# Minibinder design against UPF0102 protein SPO0400

The target is UPF0102 protein SPO0400 from Ruegeria pomeroyi.

Target sequence: MKALASRGTRNHLAGEAAENSVLRDYERRGYHLVRRRWRGRCGEIDLIARSGDEVVFVEVKQSRDFARAAESLGARQMKRLHAAAAEFLAEEPDGQLTPMRFDVALVDGTGRLEIVENAFGHG

Starting binder sequence: GLKRSIRRVRRAGERFVRRFERPPGIEAILRRARELLGLIISLDEGDDDDEEEDERILEVAIEAMRDLLARAKALGLPVARSEREFEAAAA

Co-folded model of the target and the binder:
Amino acid sequence: MKALASRGTRNHLAGEAAENSVLRDYERRGYHLVRRRWRGRCGEIDLIARSGDEVVFVEVKQSRDFARAAESLGARQMKRLHAAAAEFLAEEPDGQLTPMRFDVALVDGTGRLEIVENAFGHG
Amino acid sequence: GLKRSIRRVRRAGERFVRRFERPPGIEAILRRARELLGLIISLDEGDDDDEEEDERILEVAIEAMRDLLARAKALGLPVARSEREFEAAAA
Repeated sequence: MKALASRGTRNHLAGEAAENSVLRDYERRGYHLVRRRWRGRCGEIDLIARSGDEVVFVEVKQSRDFARAAESLGARQMKRLHAAAAEFLAEEPDGQLTPMRFDVALVDGTGRLEIVENAFGHG
Repeated sequence: GLKRSIRRVRRAGERFVRRFERPPGIEAILRRARELLGLIISLDEGDDDDEEEDERILEVAIEAMRDLLARAKALGLPVARSEREFEAAAA
């Protein structure tokens, strides 16, 4: 019980730190945070950022092995993320026509960061 | 059941995409429609995902397609048939 709570707390803090690092990187690129850990009916989106009229949905993956992290984006995760994004877009002025993309931000144990833009490739 | 509902929505989406000419303003609508259709197809062809999750995803996809049809209508596209087909599929 105590170990699980402690491990859960450390995992949450480590995930928050990774998300903060990713957010700072997007801010340097001129994006602004819109929502963080936004939860819709179909799933949670780690970061939602905007630059001009473009919305970027970001999944943050912590992994020592970037190749394995990229491979862990399965069909089920992609379905959940796409549906959650579609739900979020319903609230935007341009709805489903809002310019948008999906990115994956990979963060390793040393804090190294790599962003894979348009990671889902369906277009 | 759910699989039948998914297939009905998939067919309606496929007919919508095939039905239209490609004037410059329609490209964004068709691109988004193809993305949403891809999501619907993934439900139809999908593995043993959680049925409740798939139902929620389908509901969101239908809502998104309705929004897209409304925007297509605002551009002057003849969407009445597609609107009826999606409503019948969603019933």

All structures and binding outcomes here are computed predictions, not measurements.

## Binder helix 2 near the target's His82

Step 1 changes leucine 30 to isoleucine and glutamate 35 to aspartate, which likely leaves complex formation unaffected. Neither side chain at binder position 30 has a lasting contact with the target. Glu35 only grazes the target's His82, Met100 and His122, and the shorter Asp35 grazes just His82, so there seems little to lose. The starting design remains the incumbent, the best design so far.

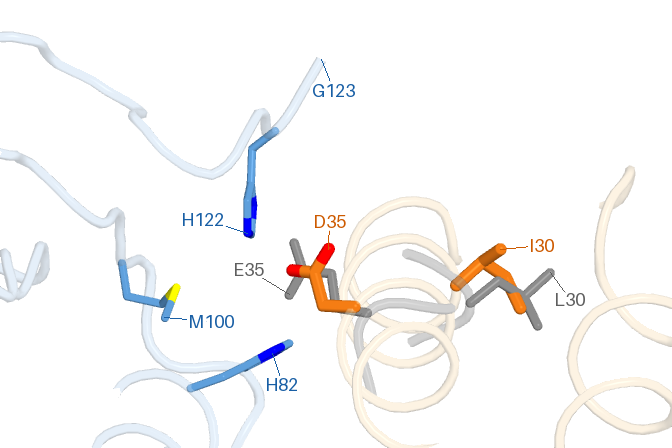
Glutamate 35 to aspartate and leucine 30 to isoleucine, with old side chains in gray, new ones in orange, and the target's His82, Met100, His122 and Gly123 in blue. The close-ups each come from a single predicted structure, whose polar contacts are dashed; a bond that most other predictions lack is treated as absent in the text.

## Binder helix 3 near the target's Arg41 and Cys42

If valine 60 is changed to phenylalanine and glutamate 63 to glutamine, as in step 2, the binder is predicted to bind much worse. Val60 nestles against the target's Cys42, Ala83, Ala86 and Glu87. Phe60 loses both alanines and leans on the target's Arg41, suggesting that the ring is too large for this spot. Neutral Gln63 gives up a salt bridge to Arg41, although the binder's Glu59 forms one instead, and the binder's Asp54 loses its bridge to the target's Lys79. Either mutation could contribute, and neither is kept.

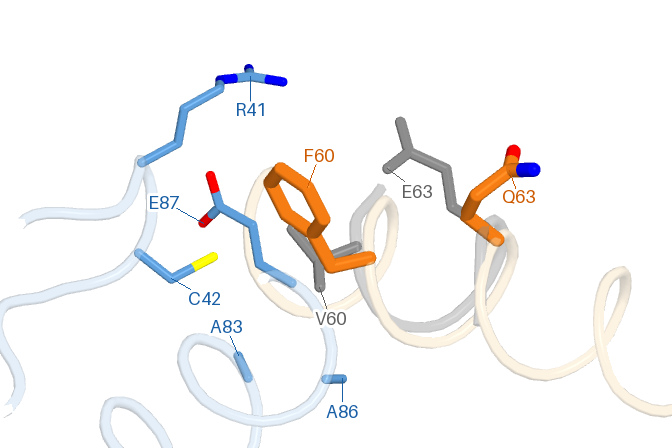
Valine 60 to phenylalanine and glutamate 63 to glutamine, beside the target's Arg41, Cys42, Ala83, Ala86 and Glu87.

For the step 3 variant, glutamate 59 to alanine with isoleucine 62 to lysine, predicted affinity rises relative to the incumbent. Glu59 only brushes the target's Arg41, while Ala59 and both residues at 62 have no regular contact. Elsewhere, the binder's Asp54 switches its salt bridge from the target's Lys79 to Arg76, and the binder's Arg32 loses a hydrogen bond to the target's His82. These shifts do not clearly explain the gain. Both mutations enter the incumbent.

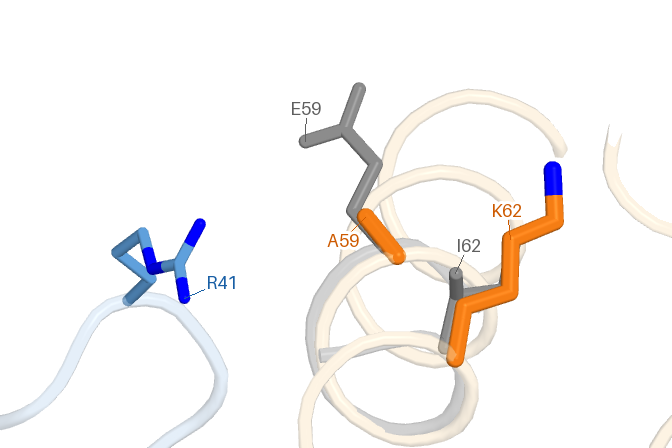
Glutamate 59 to alanine and isoleucine 62 to lysine, with the target's Arg41.

## The binder's periphery

Step 4, proline 23 to arginine with arginine 81 to glutamine, likely favors complex formation. Position 23 lies in a binder loop and position 81 in helix 4, and neither engages the target before or after. Replacing proline frees the backbone and might change how the binder folds, but the contacts offer no explanation and neither mutation can be credited alone. Both are carried forward.

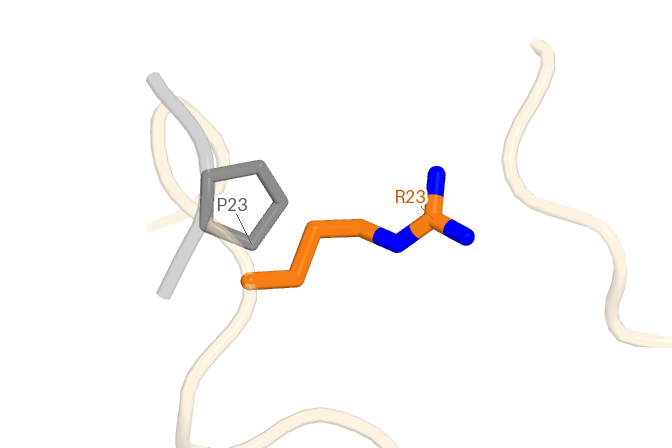
Proline 23 to arginine, with no target residue near enough to be drawn.

## The target's loop from Pro93 to Leu97 and its surroundings

If step 5 changes arginine 32 to methionine and arginine 71 to asparagine, the binder is expected to bind worse. Arg32, in helix 2, lies against the target's Gln96 and hydrogen bonds to it. Met32 touches Gln96 and Met100 but cannot supply that bond. Arg71, in helix 3, hydrogen bonds to the target's backbone at Pro93 and Asp94 and rests against Asp94 and Leu97. The shorter Asn71 keeps only the Asp94 bond and the Leu97 contact. A weaker polar hold on this loop may explain the decline, and both arginines stay.

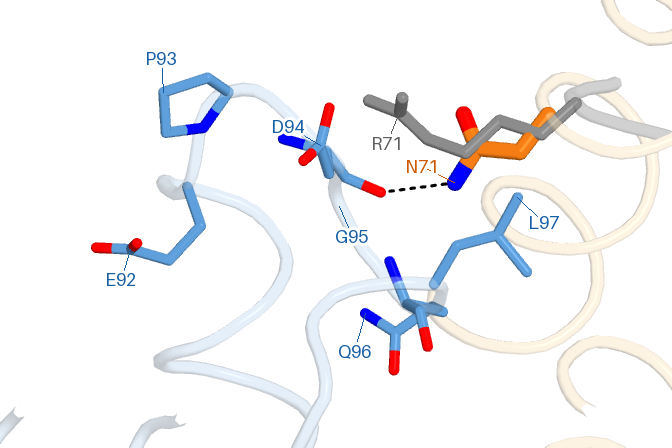
Arginine 71 to asparagine, beside the target's loop from Glu92 to Leu97.

For the step 6 variant, glutamate 53 to lysine with arginine 71 to glutamine, predicted affinity stays about level. Glu53, in helix 3, forms salt bridges with the target's Arg76 and Arg80, whereas Lys53 puts a like charge near Arg76. The binder's Asp54 moves from Arg76 to the target's Lys79, perhaps compensating in part. Gln71 hydrogen bonds to the target's backbone at Asp94 and Gln96 and still meets Leu97, while the binder's Asp67 loses its hold on Gln96. Glutamine may preserve enough of the loop attachment. The incumbent stands.

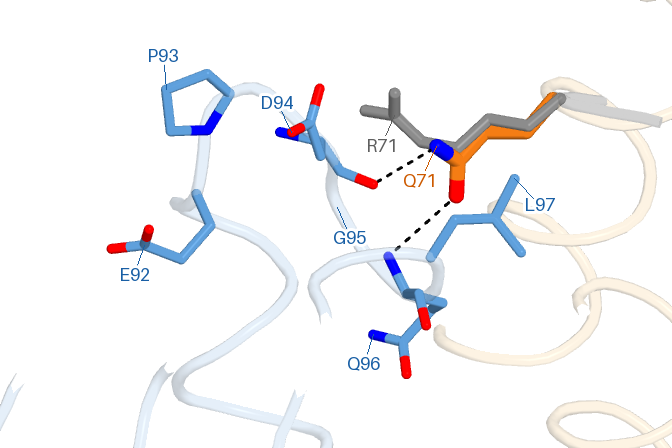
Arginine 71 to glutamine, with the target's Pro93, Asp94, Gln96 and Leu97 among the loop residues shown.

## The edges of binder helices 2 and 3

Step 7, glutamate 35 to aspartate with glutamate 63 to aspartate, likely makes little difference to complex formation. Asp35 skims the target's His122, where Glu35 skims both Met100 and His122. Asp63 retains the negative charge but hardly reaches the target's Arg41, and the salt bridge disappears. That bridge therefore looks dispensable, which points toward Phe60 as the larger problem in step 2. Neither mutation is adopted.

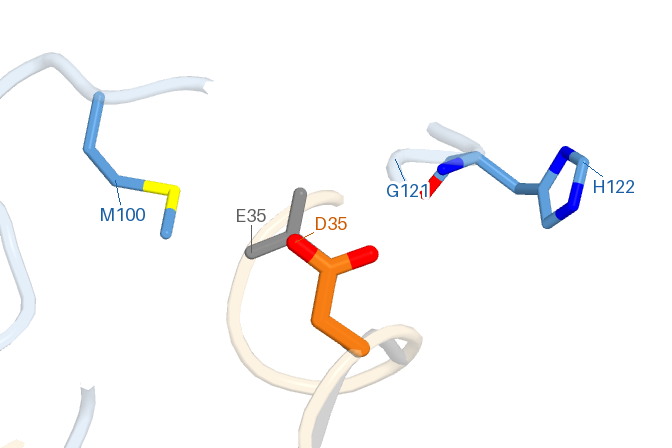
Glutamate 35 to aspartate, near the target's Met100, Gly121 and His122.

If leucine 30 becomes methionine and alanine 59 reverts to glutamate in step 8, the binder is predicted to bind about equally well. Neither position holds a contact with the target in either form. Restoring the glutamate has no evident cost, so its removal is unlikely to explain step 3 alone. The incumbent keeps Leu30 and Ala59.

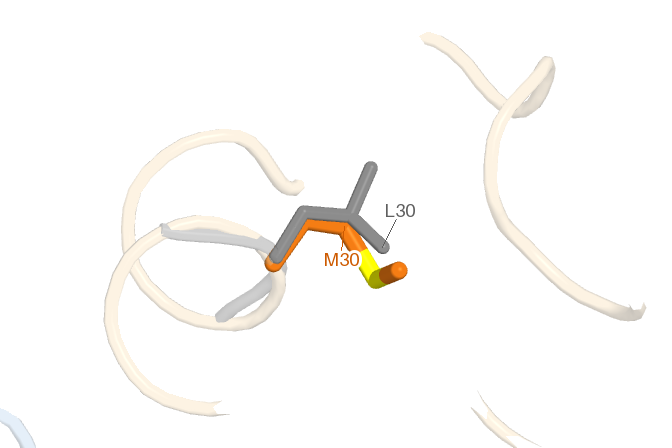
Leucine 30 to methionine, with no target residue within drawing range.

## The target's Arg76, Lys79 and Arg80

For the step 9 variant, alanine 28 to threonine with aspartate 50 to leucine, modelled affinity is essentially unchanged. Thr28, like the alanine, sits at the fringe of the target's Leu97, and the binder's neighboring Ile29 loses contact with that leucine. In the loop before helix 3, Leu50 settles against the target's Arg76, which Asp50 hardly meets. One nonpolar contact may simply offset the other. The incumbent is retained.

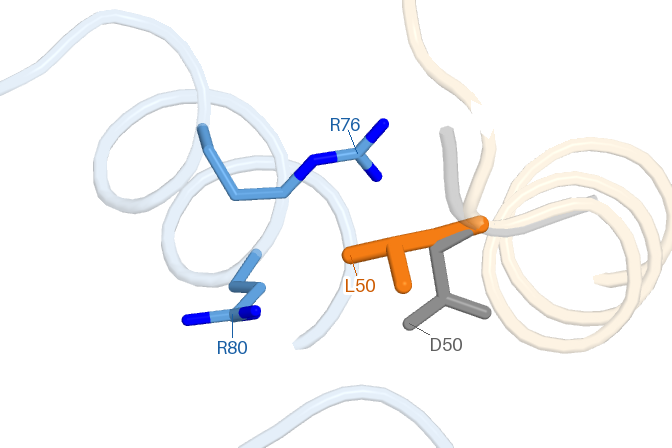
Aspartate 50 to leucine, beside the target's Arg76 and Arg80.

Step 10, arginine 34 to glutamate with serine 42 to alanine, likely has little effect on complex formation. Position 34 of helix 2 stays clear of the target with either charge. Ala42 lies against the target's Lys79 just as Ser42 does, so the hydroxyl appears unnecessary. The binder's Glu53 and Asp54 lose their salt bridges to the target's Arg76 without evident penalty, perhaps because water competes for such charged pairs. Neither mutation is kept.

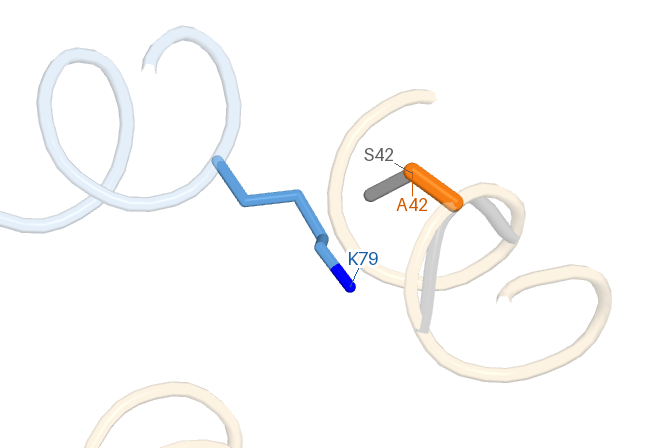
Serine 42 to alanine, next to the target's Lys79.

## Binder helix 3 against the target's Gln96 and Leu97

If alanine 64 is changed to lysine and leucine 68 to arginine in step 11, the binder is expected to bind far worse. In the incumbent, Ala64 fits against the target's Gln96, and Leu68 covers Gln96 and Leu97. The variant has no reliably predicted placement on the target, so its contacts cannot be read. Long, charged side chains probably crowd this close fit and would be costly to bury, though their separate effects are unknown. Both mutations are discarded.

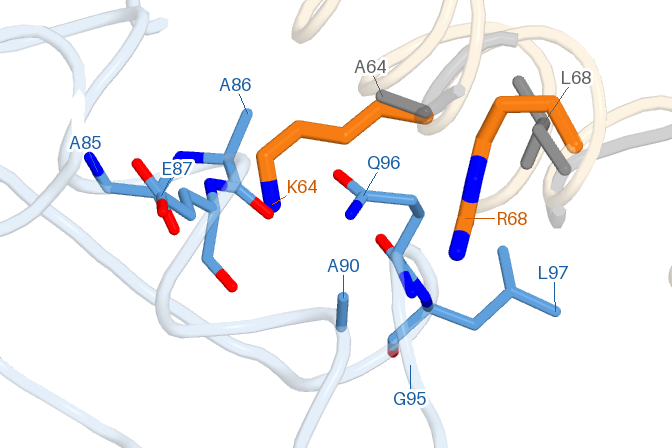
Alanine 64 to lysine and leucine 68 to arginine, overlaid on the earlier design's pose near the target's Ala86, Glu87, Ala90, Gln96 and Leu97.

## The target's His82 and the rim around Leu97

For the step 12 variant, leucine 39 to aspartate with leucine 75 to tryptophan, predicted affinity holds roughly steady. Leu39, in helix 2, lies across the target's Lys79, His82 and Ala83. Asp39 keeps the His82 contact and hydrogen bonds to His82 and His122. In helix 3, the large Trp75 rests on the target's Leu97, which Leu75 only grazes. The new bonds, the added ring or both may repay the lost nonpolar contact. The incumbent is unchanged.

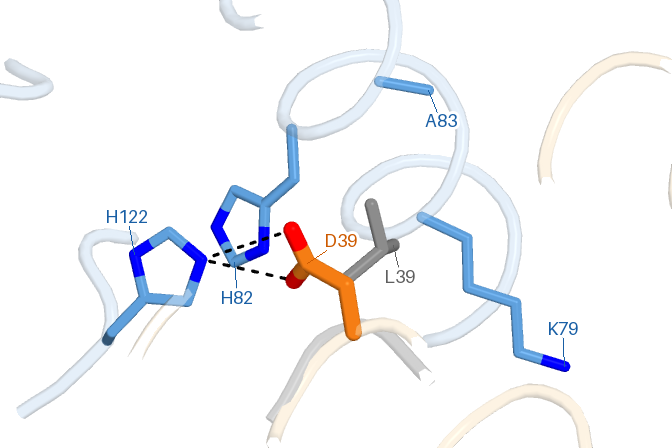
Leucine 39 to aspartate, among the target's Lys79, His82, Ala83 and His122.

Step 13, alanine 28 to proline with aspartate 67 to asparagine, likely leaves complex formation much as it is. Pro28 remains marginal to the target's Leu97. Asn67 preserves the aspartate's contact with the target's Gln96 and its hydrogen bond to that residue's backbone, so the charge seems unnecessary. The binder's Arg71 trades its bond to the target's Pro93 for a salt bridge with Asp94. Neither mutation is carried forward.

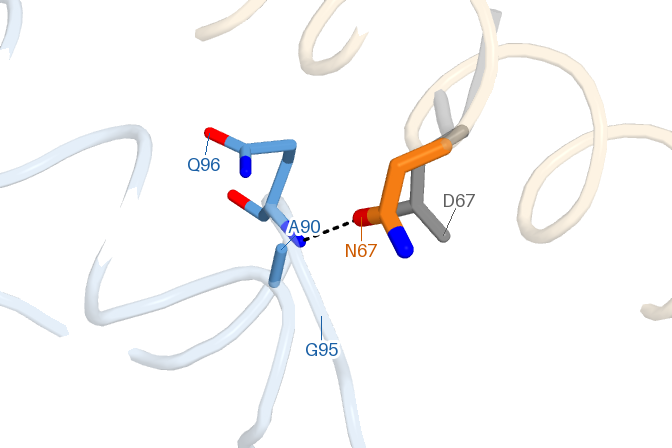
Aspartate 67 to asparagine, beside the target's Ala90, Gly95 and Gln96.

If step 14 changes alanine 28 to isoleucine and arginine 71 to lysine, the binder is predicted to bind about as well as the incumbent. Even the larger Ile28 only skims the target's Leu97. Lys71 lies along the target's Asp94 and Leu97 but makes none of the arginine's backbone hydrogen bonds. Those bonds thus appear optional, which hints that losing Arg32 matters in step 5, although Asn71 is never tested alone. The incumbent stays.

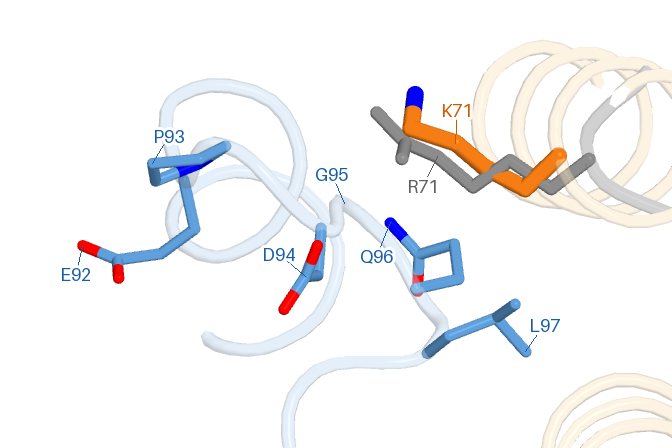
Arginine 71 to lysine, along the target's loop containing Pro93, Asp94 and Leu97.

For the step 15 variant, glutamate 35 to glutamine with arginine 71 to glutamine, computed affinity is about level. Gln35 has the same faint contact with the target's Met100 and His122 as the glutamate. Gln71 repeats its arrangement from step 6, bonding to the target's backbone at Asp94 and Gln96 and touching Leu97, while the binder's Asp67 again lets go of Gln96. The glutamine may be taking over the aspartate's role. Neither mutation is adopted.

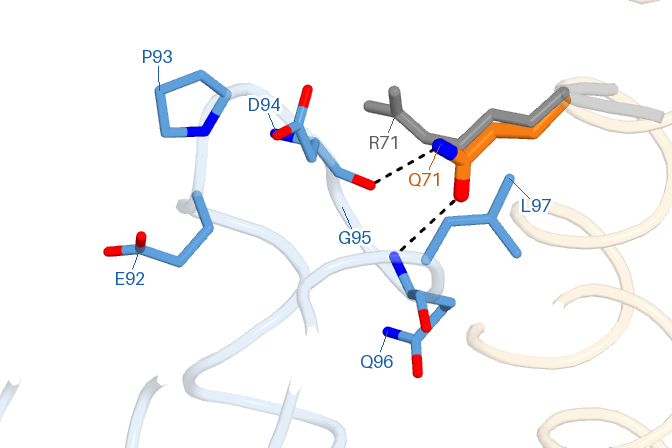
Arginine 71 to glutamine, facing the target's Asp94, Gly95, Gln96 and Leu97.

## The target's Cys42, Ala83 and Ala86

Step 16, valine 60 to threonine with lysine 62 back to isoleucine, likely leaves complex formation about the same. Thr60 loses the target's Cys42 but keeps Ala83, Ala86 and Glu87. Threonine has valine's branched shape, so together with step 2 this suggests that size matters more here than strict hydrophobicity. Position 62 again has no lasting target contact, and its reversion leaves the gain in step 3 unexplained. The incumbent is retained.

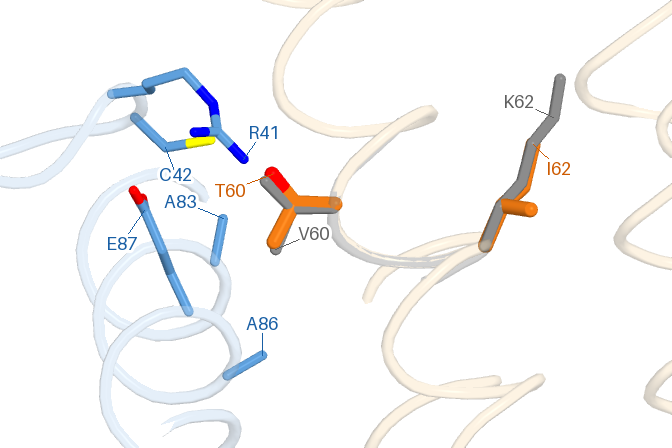
Valine 60 to threonine and lysine 62 to isoleucine, near the target's Arg41, Cys42, Ala83, Ala86 and Glu87.

## The resulting design and what the target favors

The best design is the incumbent from step 4, which carries proline 23 to arginine, glutamate 59 to alanine, isoleucine 62 to lysine and arginine 81 to glutamine. It is predicted to bind far better than the starting design, with a confidently modelled interface, although none of these new side chains makes a lasting target contact.

Final binder sequence: GLKRSIRRVRRAGERFVRRFERRPGIEAILRRARELLGLIISLDEGDDDDEEEDERILAVAKEAMRDLLARAKALGLPVAQSEREFEAAAA

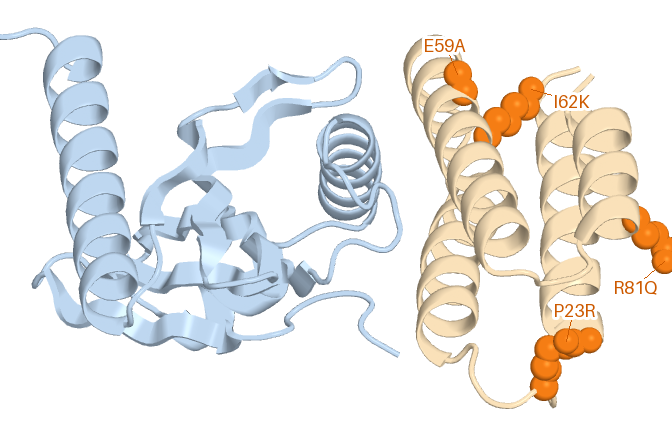
The whole final complex, with the target in pale blue, the binder in pale orange and the side chains that differ from the start as orange spheres.

The predictions favor a close, largely nonpolar fit along binder helix 3. Ile57, never varied, meets the target's Cys42, Lys79 and Ala83. Position 60 suits a compact branched side chain, valine or threonine, against the target's Ala83 and Ala86. Small Ala64 and hydrophobic Leu68 fit the target's Gln96 and Leu97.

Around that core, the predictions support keeping the binder's Arg32 as a hydrogen-bond partner for the target's Gln96. Position 71 accepts arginine, lysine or glutamine along the same loop, and position 67 accepts aspartate or asparagine. In helix 2, position 42 takes serine or alanine, and Leu39 can give way to aspartate, at least alongside Trp75. Acidic binder residues at 49, 53, 54 and 63 complement the target's Arg76, Arg80 and Arg41, but the salt bridges that are disrupted appear individually expendable.

The combinations the predictions disfavor are a bulky ring at 60 with glutamine at 63, long positive side chains at 64 and 68, and, less severely, methionine at 32 with asparagine at 71.